Fitting a nanobody to a bacterial CTP pyrophosphohydrolase

The chemical problem at this site is that several kinds of surface lie close together. A cluster of glutamates has an arginine in its midst, the nearby loops mix charged and greasy side chains, and the strands offer a nonpolar patch. A binder has to suit them all at once, and pay for any charge it pulls out of water.

The target is a bacterial CTP pyrophosphohydrolase: MIFVALAILEQDGRFLMQLRDDIPTILYPGVWGLFGGHLEAGESPEIGLKRELKEEINYEAPSLRYFRSYNDDNLSRYLYHVPLTVELEKLVQTEGQDLALLPPDAIRQGEYYSQKINQTRPLGKIHRQILLDFIELEL

The starting nanobody is: QVQLVESGGGLVQAGGSLRLSCAASGIDINYFRMAWYRQDPGKQRALVARIRTGGITGYDDSVKGRFTISRDNAKNTVHLQMNSLKPEDTAVYYCNAVHRYDYEEYWGQGTQVTVSS

All structures and effects here come from computation, and real binding may differ. Numbering runs sequentially along each chain, with no antibody scheme. Each step makes its changes in the nanobody and is compared with the working design, meaning the best one so far.

Step 1. The G54A+D102N variant is predicted to bind more strongly. In CDR2, A54 grazes target T94 where glycine grazed E95, and binder T53 loses its hydrogen bond to E95. In CDR3, N102 only brushes target I26, as the aspartate did. These contacts don't explain the gain, though shedding a negative charge may help against an acidic site. Both changes enter the working design.

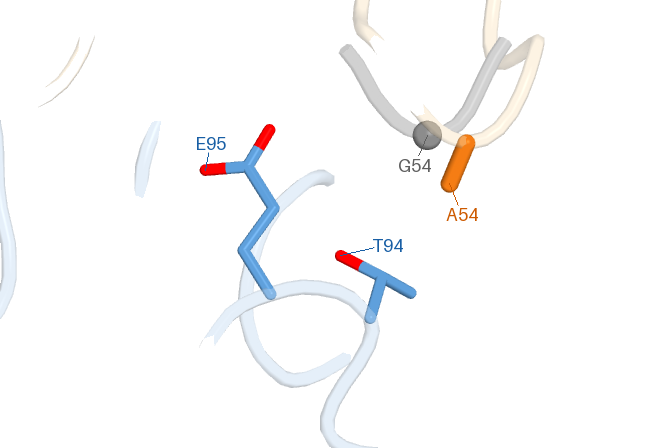
G54A beside target T94 and E95, with the old side chain gray, the new one orange and target residues blue, as in all the close-ups. Here and below, any dashes link polar atoms that lie close in one sampled model; the description keeps to bonds found in a majority of the models.

Step 2. With R100I, the modelled interface is about as good as the working design's. This CDR3 arginine forms salt bridges with target D21 and E95, while isoleucine just rests against E95. The bridges may barely repay the cost of stripping water from the charges. R100 stays.

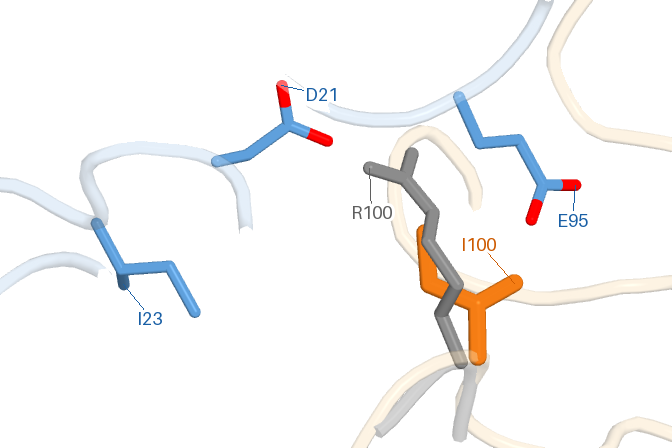
R100I with target D21, I23 and E95.

Step 3. Put simply, R33K should make the binder stick more tightly, according to the prediction. In the working design this CDR1 arginine only skims target H38 and E40. Lysine forms a salt bridge with E40, despite coming near the positive target R51. Its compact charged tip probably fits this spot better. K33 is carried forward.

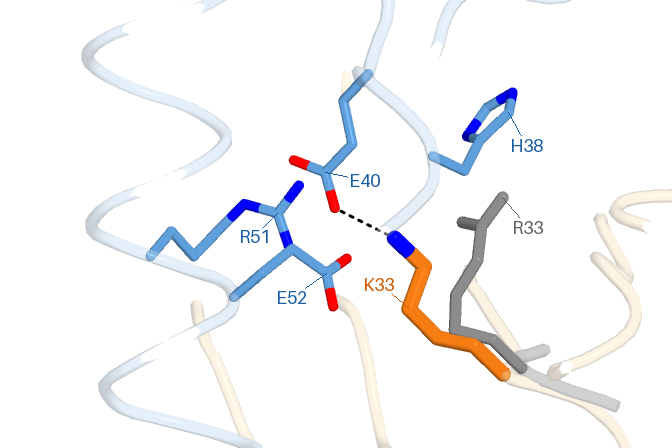
R33K among target H38, E40, R51 and E52.

Step 4. For R50K+V98T, the expected effect on binding is a large decrease. In CDR2, K50 keeps the salt bridges to target E40 and E55 but loses arginine's close fit against E40 and R51. In CDR3, T98 meets target H38 much as valine does. Binder L47 and I56 also lose their contacts with E40 and E55, respectively. Arginine's broad, flat end may matter beyond its charge, though V98T could share the blame. Neither is kept.

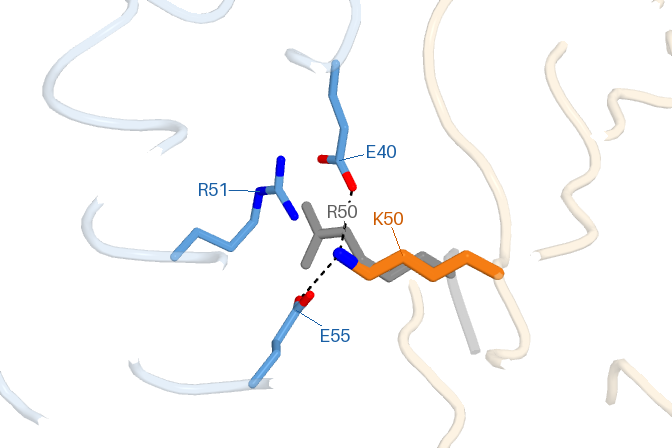
R50K with target E40, R51 and E55.

Step 5. The I56K+Y103F variant is predicted to bind much less strongly. In CDR2, I56 lies against target E55 and T94; lysine keeps only E55 and gains no salt bridge for its charge. In CDR3, F103 retains tyrosine's contacts with target V4, G37 and L75 but loses I2. Either loss could matter, and both changes are dropped.

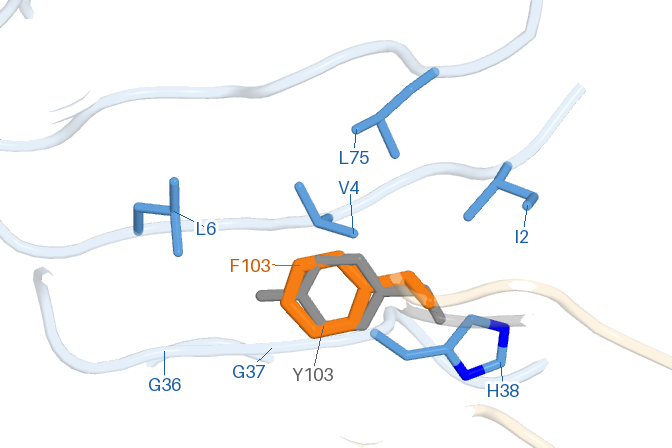
Y103F against the target strands, including I2, V4, G37 and L75.

Step 6. With R52K, the computed interface is worse than the working design's. This CDR2 arginine pairs with target E52, E55, E56 and E95, whereas lysine reaches only E52 and E55. Binder Y101 also loses a hydrogen bond to target D21. Arginine can donate hydrogen bonds in more directions, which probably suits a cluster of acids. R52 stays.

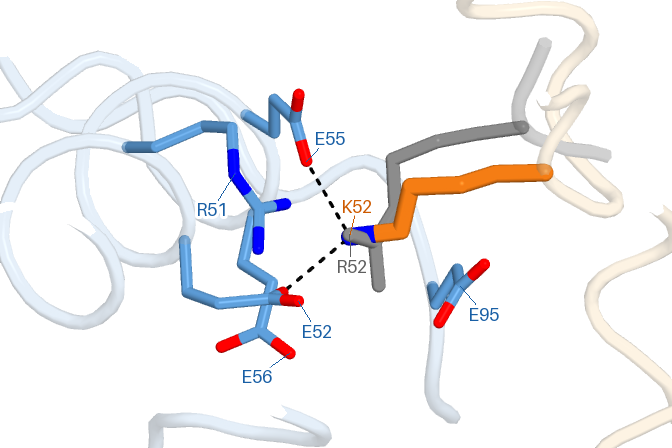
R52K among target R51, E52, E55, E56 and E95.

Step 7. In plain terms, R100N+Y103L is expected to loosen the binder's grip a great deal. N100 gives up the salt bridge to target D21 and hardly reaches E95. L103 touches target I2 but leaves V4, G37 and L75. Since step 2 tolerates losing the arginine, the uncovered strand patch is the likelier cause, although this pair cannot prove it. Neither is kept.

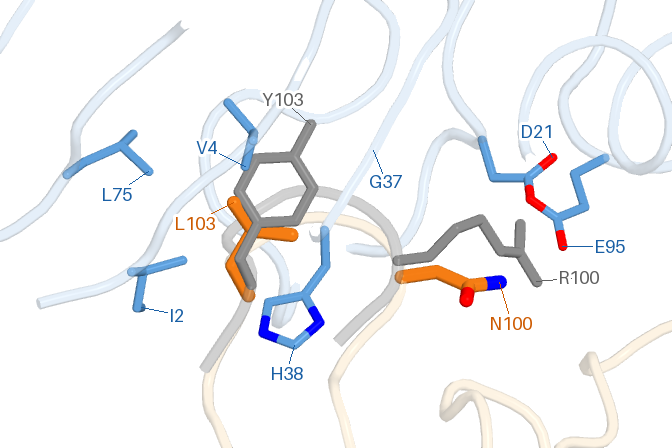
Y103L and R100N with target I2, V4, G37, L75, D21 and E95.

Step 8. The predicted effect of R100S+Y101M on binding is a decrease. S100 has no lasting contact with the target. In CDR3, Y101 lies against target R20, I23 and I26 and hydrogen-bonds to both the backbone and side chain of D21. Methionine keeps R20 and I23 but has no hydroxyl to supply those bonds. Both positions lose contacts, and both changes are discarded.

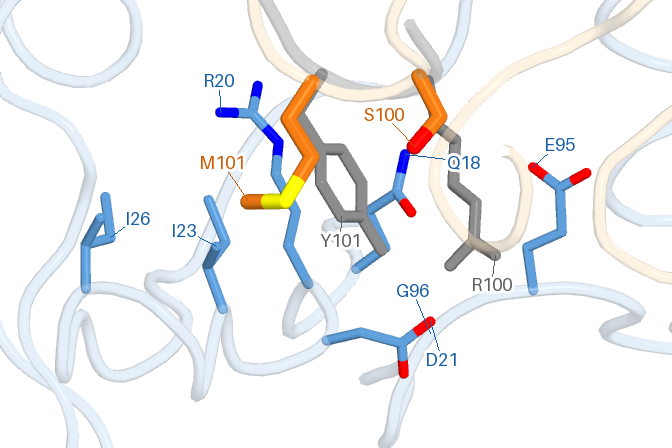
Y101M and R100S near target R20, D21, I23, I26 and E95.

Step 9. The Y101R+E105D variant is modelled as binding far more weakly. R101 loses the hydrogen bonds to target D21 and the contacts with I23 and I26, and sets its positive charge beside target R20. At the end of CDR3, position 105 only grazes the target with either acid. Repulsion and lost fit at 101 are the more plausible explanation. The working design stands.

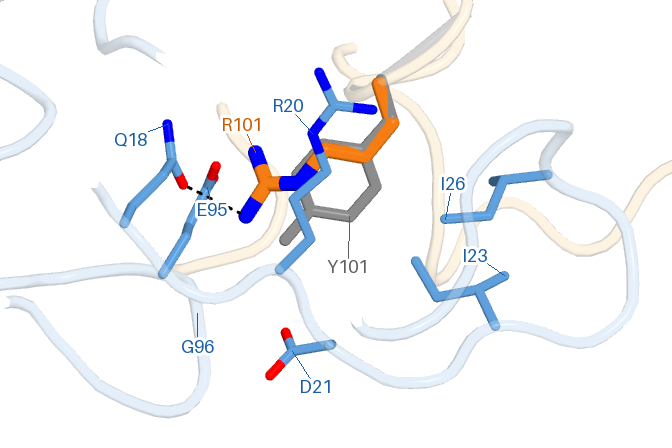
Y101R beside target R20, D21, I23 and I26.

Step 10. With I56Y, the predicted interface falls short of the working design's. Tyrosine still touches target E55 but loses T94. A compact, branched side chain seems to fit between those residues better than a long ring does. I56 stays.

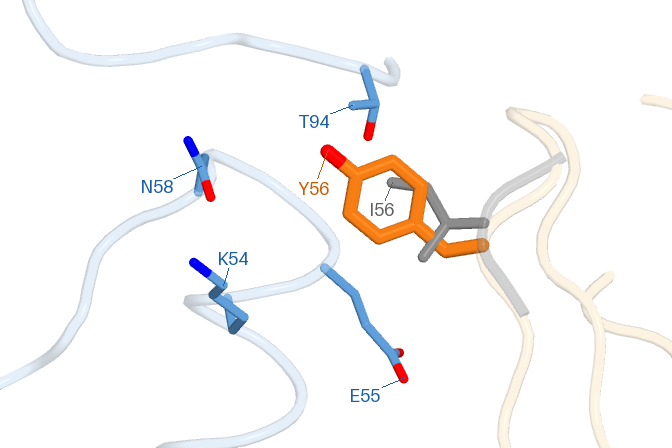
I56Y near target E55 and T94.

Step 11. Simply put, Y101E+Y103S is predicted to make the binder stick less tightly. E101 gains a salt bridge and a backbone hydrogen bond with target R20 and still touches I23 and I26, but the bonds to D21 are gone. S103 only skims the strand patch that tyrosine covers. The new charge pair apparently cannot make up for what the rings provide, and neither change is kept.

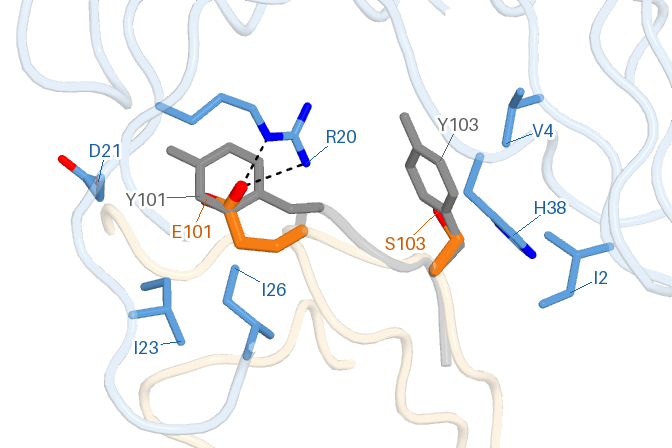
Y101E and Y103S with target R20, D21, I23, I26, I2 and V4.

Step 12. For A54Y+Y101W, the computed effect on binding is a decrease. Y54 keeps alanine's contact with target T94, adds E95 and hydrogen-bonds to D21. W101 lies against target Q18 and R20, giving up I23, I26 and the bonds to D21. That suggests an aromatic ring alone is not enough at 101, and any benefit from Y54 may be masked. Both are dropped.

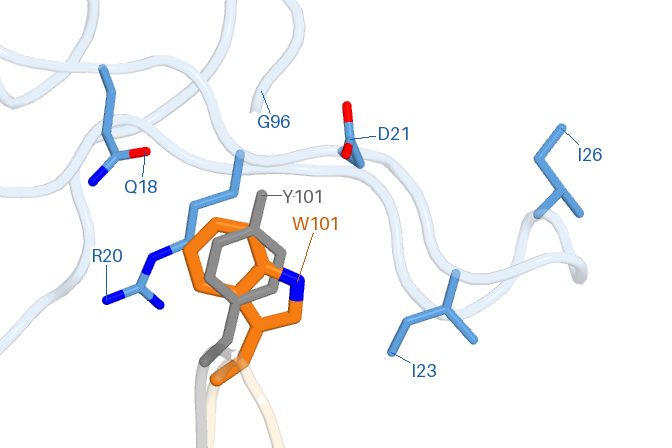
Y101W with target Q18, R20, D21, I23 and I26.

Step 13. The I29F+R100I variant is predicted to bind much more strongly. Position 29 in CDR1 has no stable target contact before or after. I100 gives up the salt bridge to target D21 and stays against E95. Around them, binder Y31 gains contact with D21, Y101 trades its I23 contact for a hydrogen bond to the target G96 backbone, and N102 bonds to the target T25 backbone. The loops seem to settle differently. R100I alone is neutral in step 2, but that design lacks K33, so the credit could belong to F29 or to the combination. Both changes join the working design.

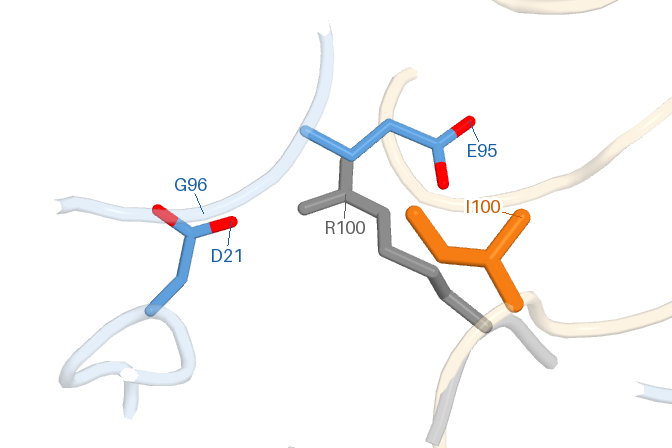
R100I with target D21, E95 and G96.

Step 14. With R52Y+N102V, the modelled interface is far worse than the working design's. No reliable bound arrangement emerges, so the new contacts are unknown. The changes remove the arginine that pairs with target E52, E55 and E95, and the asparagine that bonds to the backbone of target T25 and L27. Either could be responsible, and neither change is kept.

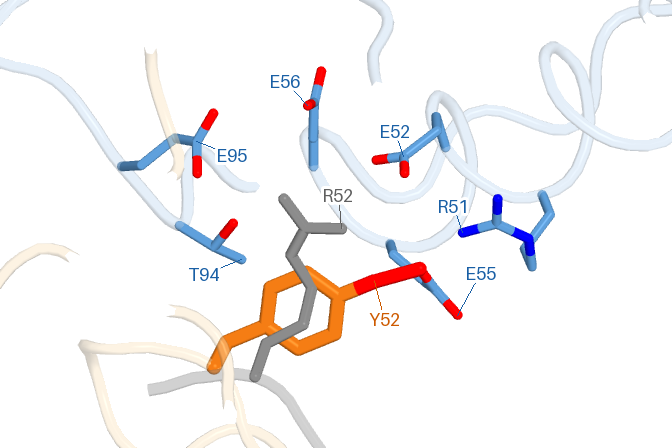
R52Y and the target site around E52, E55, E56 and E95.

Step 15. In short, R50Y+I56Y is expected to make the binder hold on far less tightly. Y50 touches and hydrogen-bonds to target E55, but loses the salt bridges to E40 and E55 and the contact with R51. Y56 now touches only target T94, and binder K33 loses a salt bridge to target E52. I56Y already hurts alone, and the lost charge pairs probably add to that. Both are discarded.

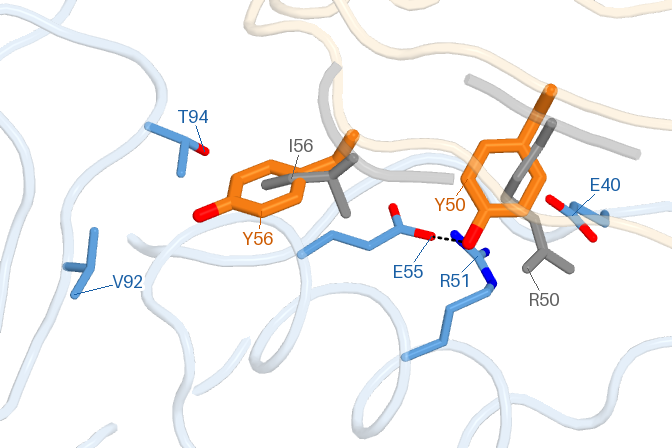
R50Y and I56Y with target E40, R51, E55 and T94.

Step 16. The predicted effect of R52M on binding is a large decrease. Methionine still lies against target E55 but cannot form arginine's salt bridges. Binder K33 picks up a bridge to E55, while I56 loses target T94. A long nonpolar chain among acids probably shields them from water without giving them a partner. R52 stays.

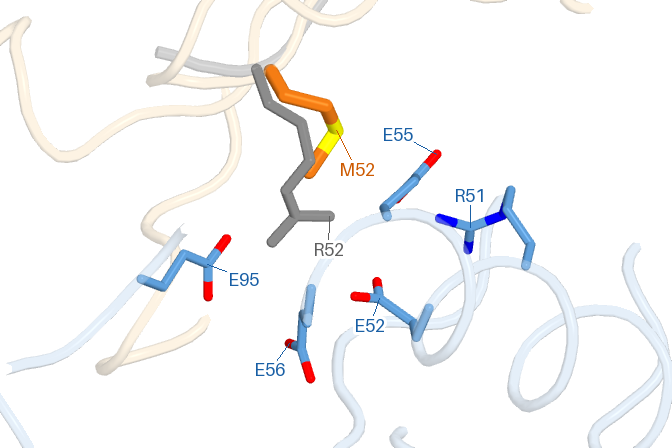
R52M among target R51, E52, E55, E56 and E95.

Step 17. The Y31F+R52S variant is computed to bind less strongly. In CDR1, F31 keeps tyrosine's contacts with target D21 and I23. S52 touches target E55 but forms no salt bridges, and binder K33 takes over from R50 in pairing with E55. The missing arginine is the likely cause. The drop is milder than with methionine, perhaps because serine leaves room for water, though Y31F clouds the comparison. Neither is kept.

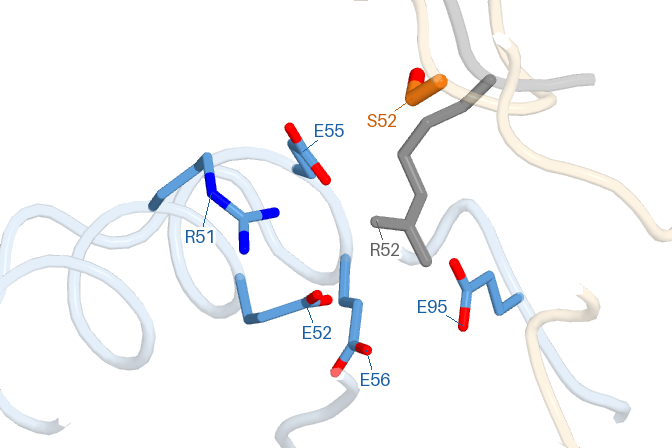
R52S with target R51, E52, E55, E56 and E95.

Step 18. With Y31N, the predicted interface is worse than the working design's. Asparagine holds on to target I23 but loses D21. Binder Y101 gains contacts with target R20 and I23, while N102 loses I26 and its bonds to the T25 and L27 backbone. The ring at 31 may therefore help position CDR3 as well as touch the target. Y31 stays.

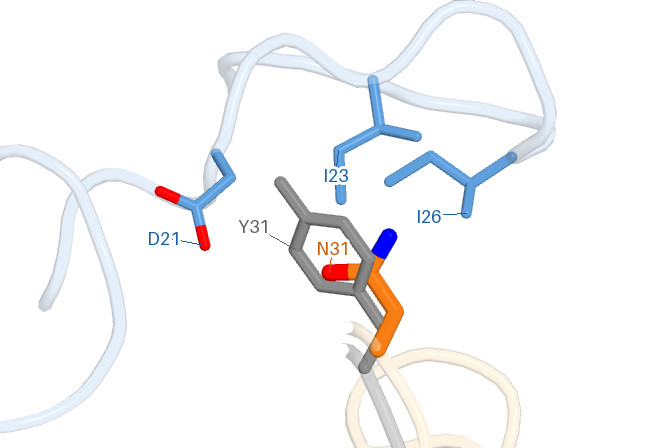
Y31N near target D21, I23 and I26.

The best design overall comes from step 13 and carries I29F+R33K+G54A+R100I+D102N. It is predicted to bind far better than the starting nanobody, with a confidently modelled interface.

Its sequence is: QVQLVESGGGLVQAGGSLRLSCAASGIDFNYFKMAWYRQDPGKQRALVARIRTAGITGYDDSVKGRFTISRDNAKNTVHLQMNSLKPEDTAVYYCNAVHIYNYEEYWGQGTQVTVSS

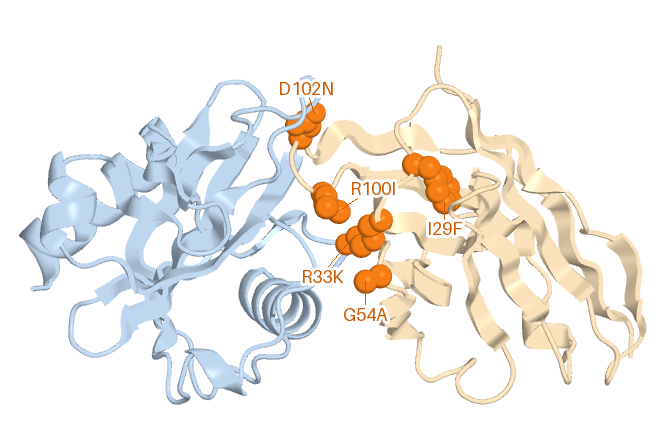
The final complex, with the target pale blue, the binder pale orange and the side chains that differ from the start as orange spheres.

So what does this target want? At its glutamates, the predictions favor positive side chains of particular shapes: lysine at binder position 33 for target E40 and E52, and arginine at 52 for E52, E55 and E95. Arginine also looks preferable at 50, facing E40 and E55, although that position is only varied in pairs. Beside them, a compact isoleucine at 56 spans target E55 and T94.

Along the target loop from R20 to L27, the predictions favor a ring at binder 31, tyrosine at 101 for its fit and its hydrogen bonds to D21, and asparagine at 102 for the exposed backbone. Tyrosine at 103 covers the strand patch around target I2, V4 and G37. The evidence for 101, 102 and 103 also comes from paired changes. Position 100 needs no charge, and isoleucine does well there alongside F29.

The things to avoid, going by these predictions, are replacing the arginines at 50 and 52, even with lysine, putting a positive charge at 101 next to target R20, lengthening the side chain at 56, and trading the rings at 31, 101 or 103 for smaller groups.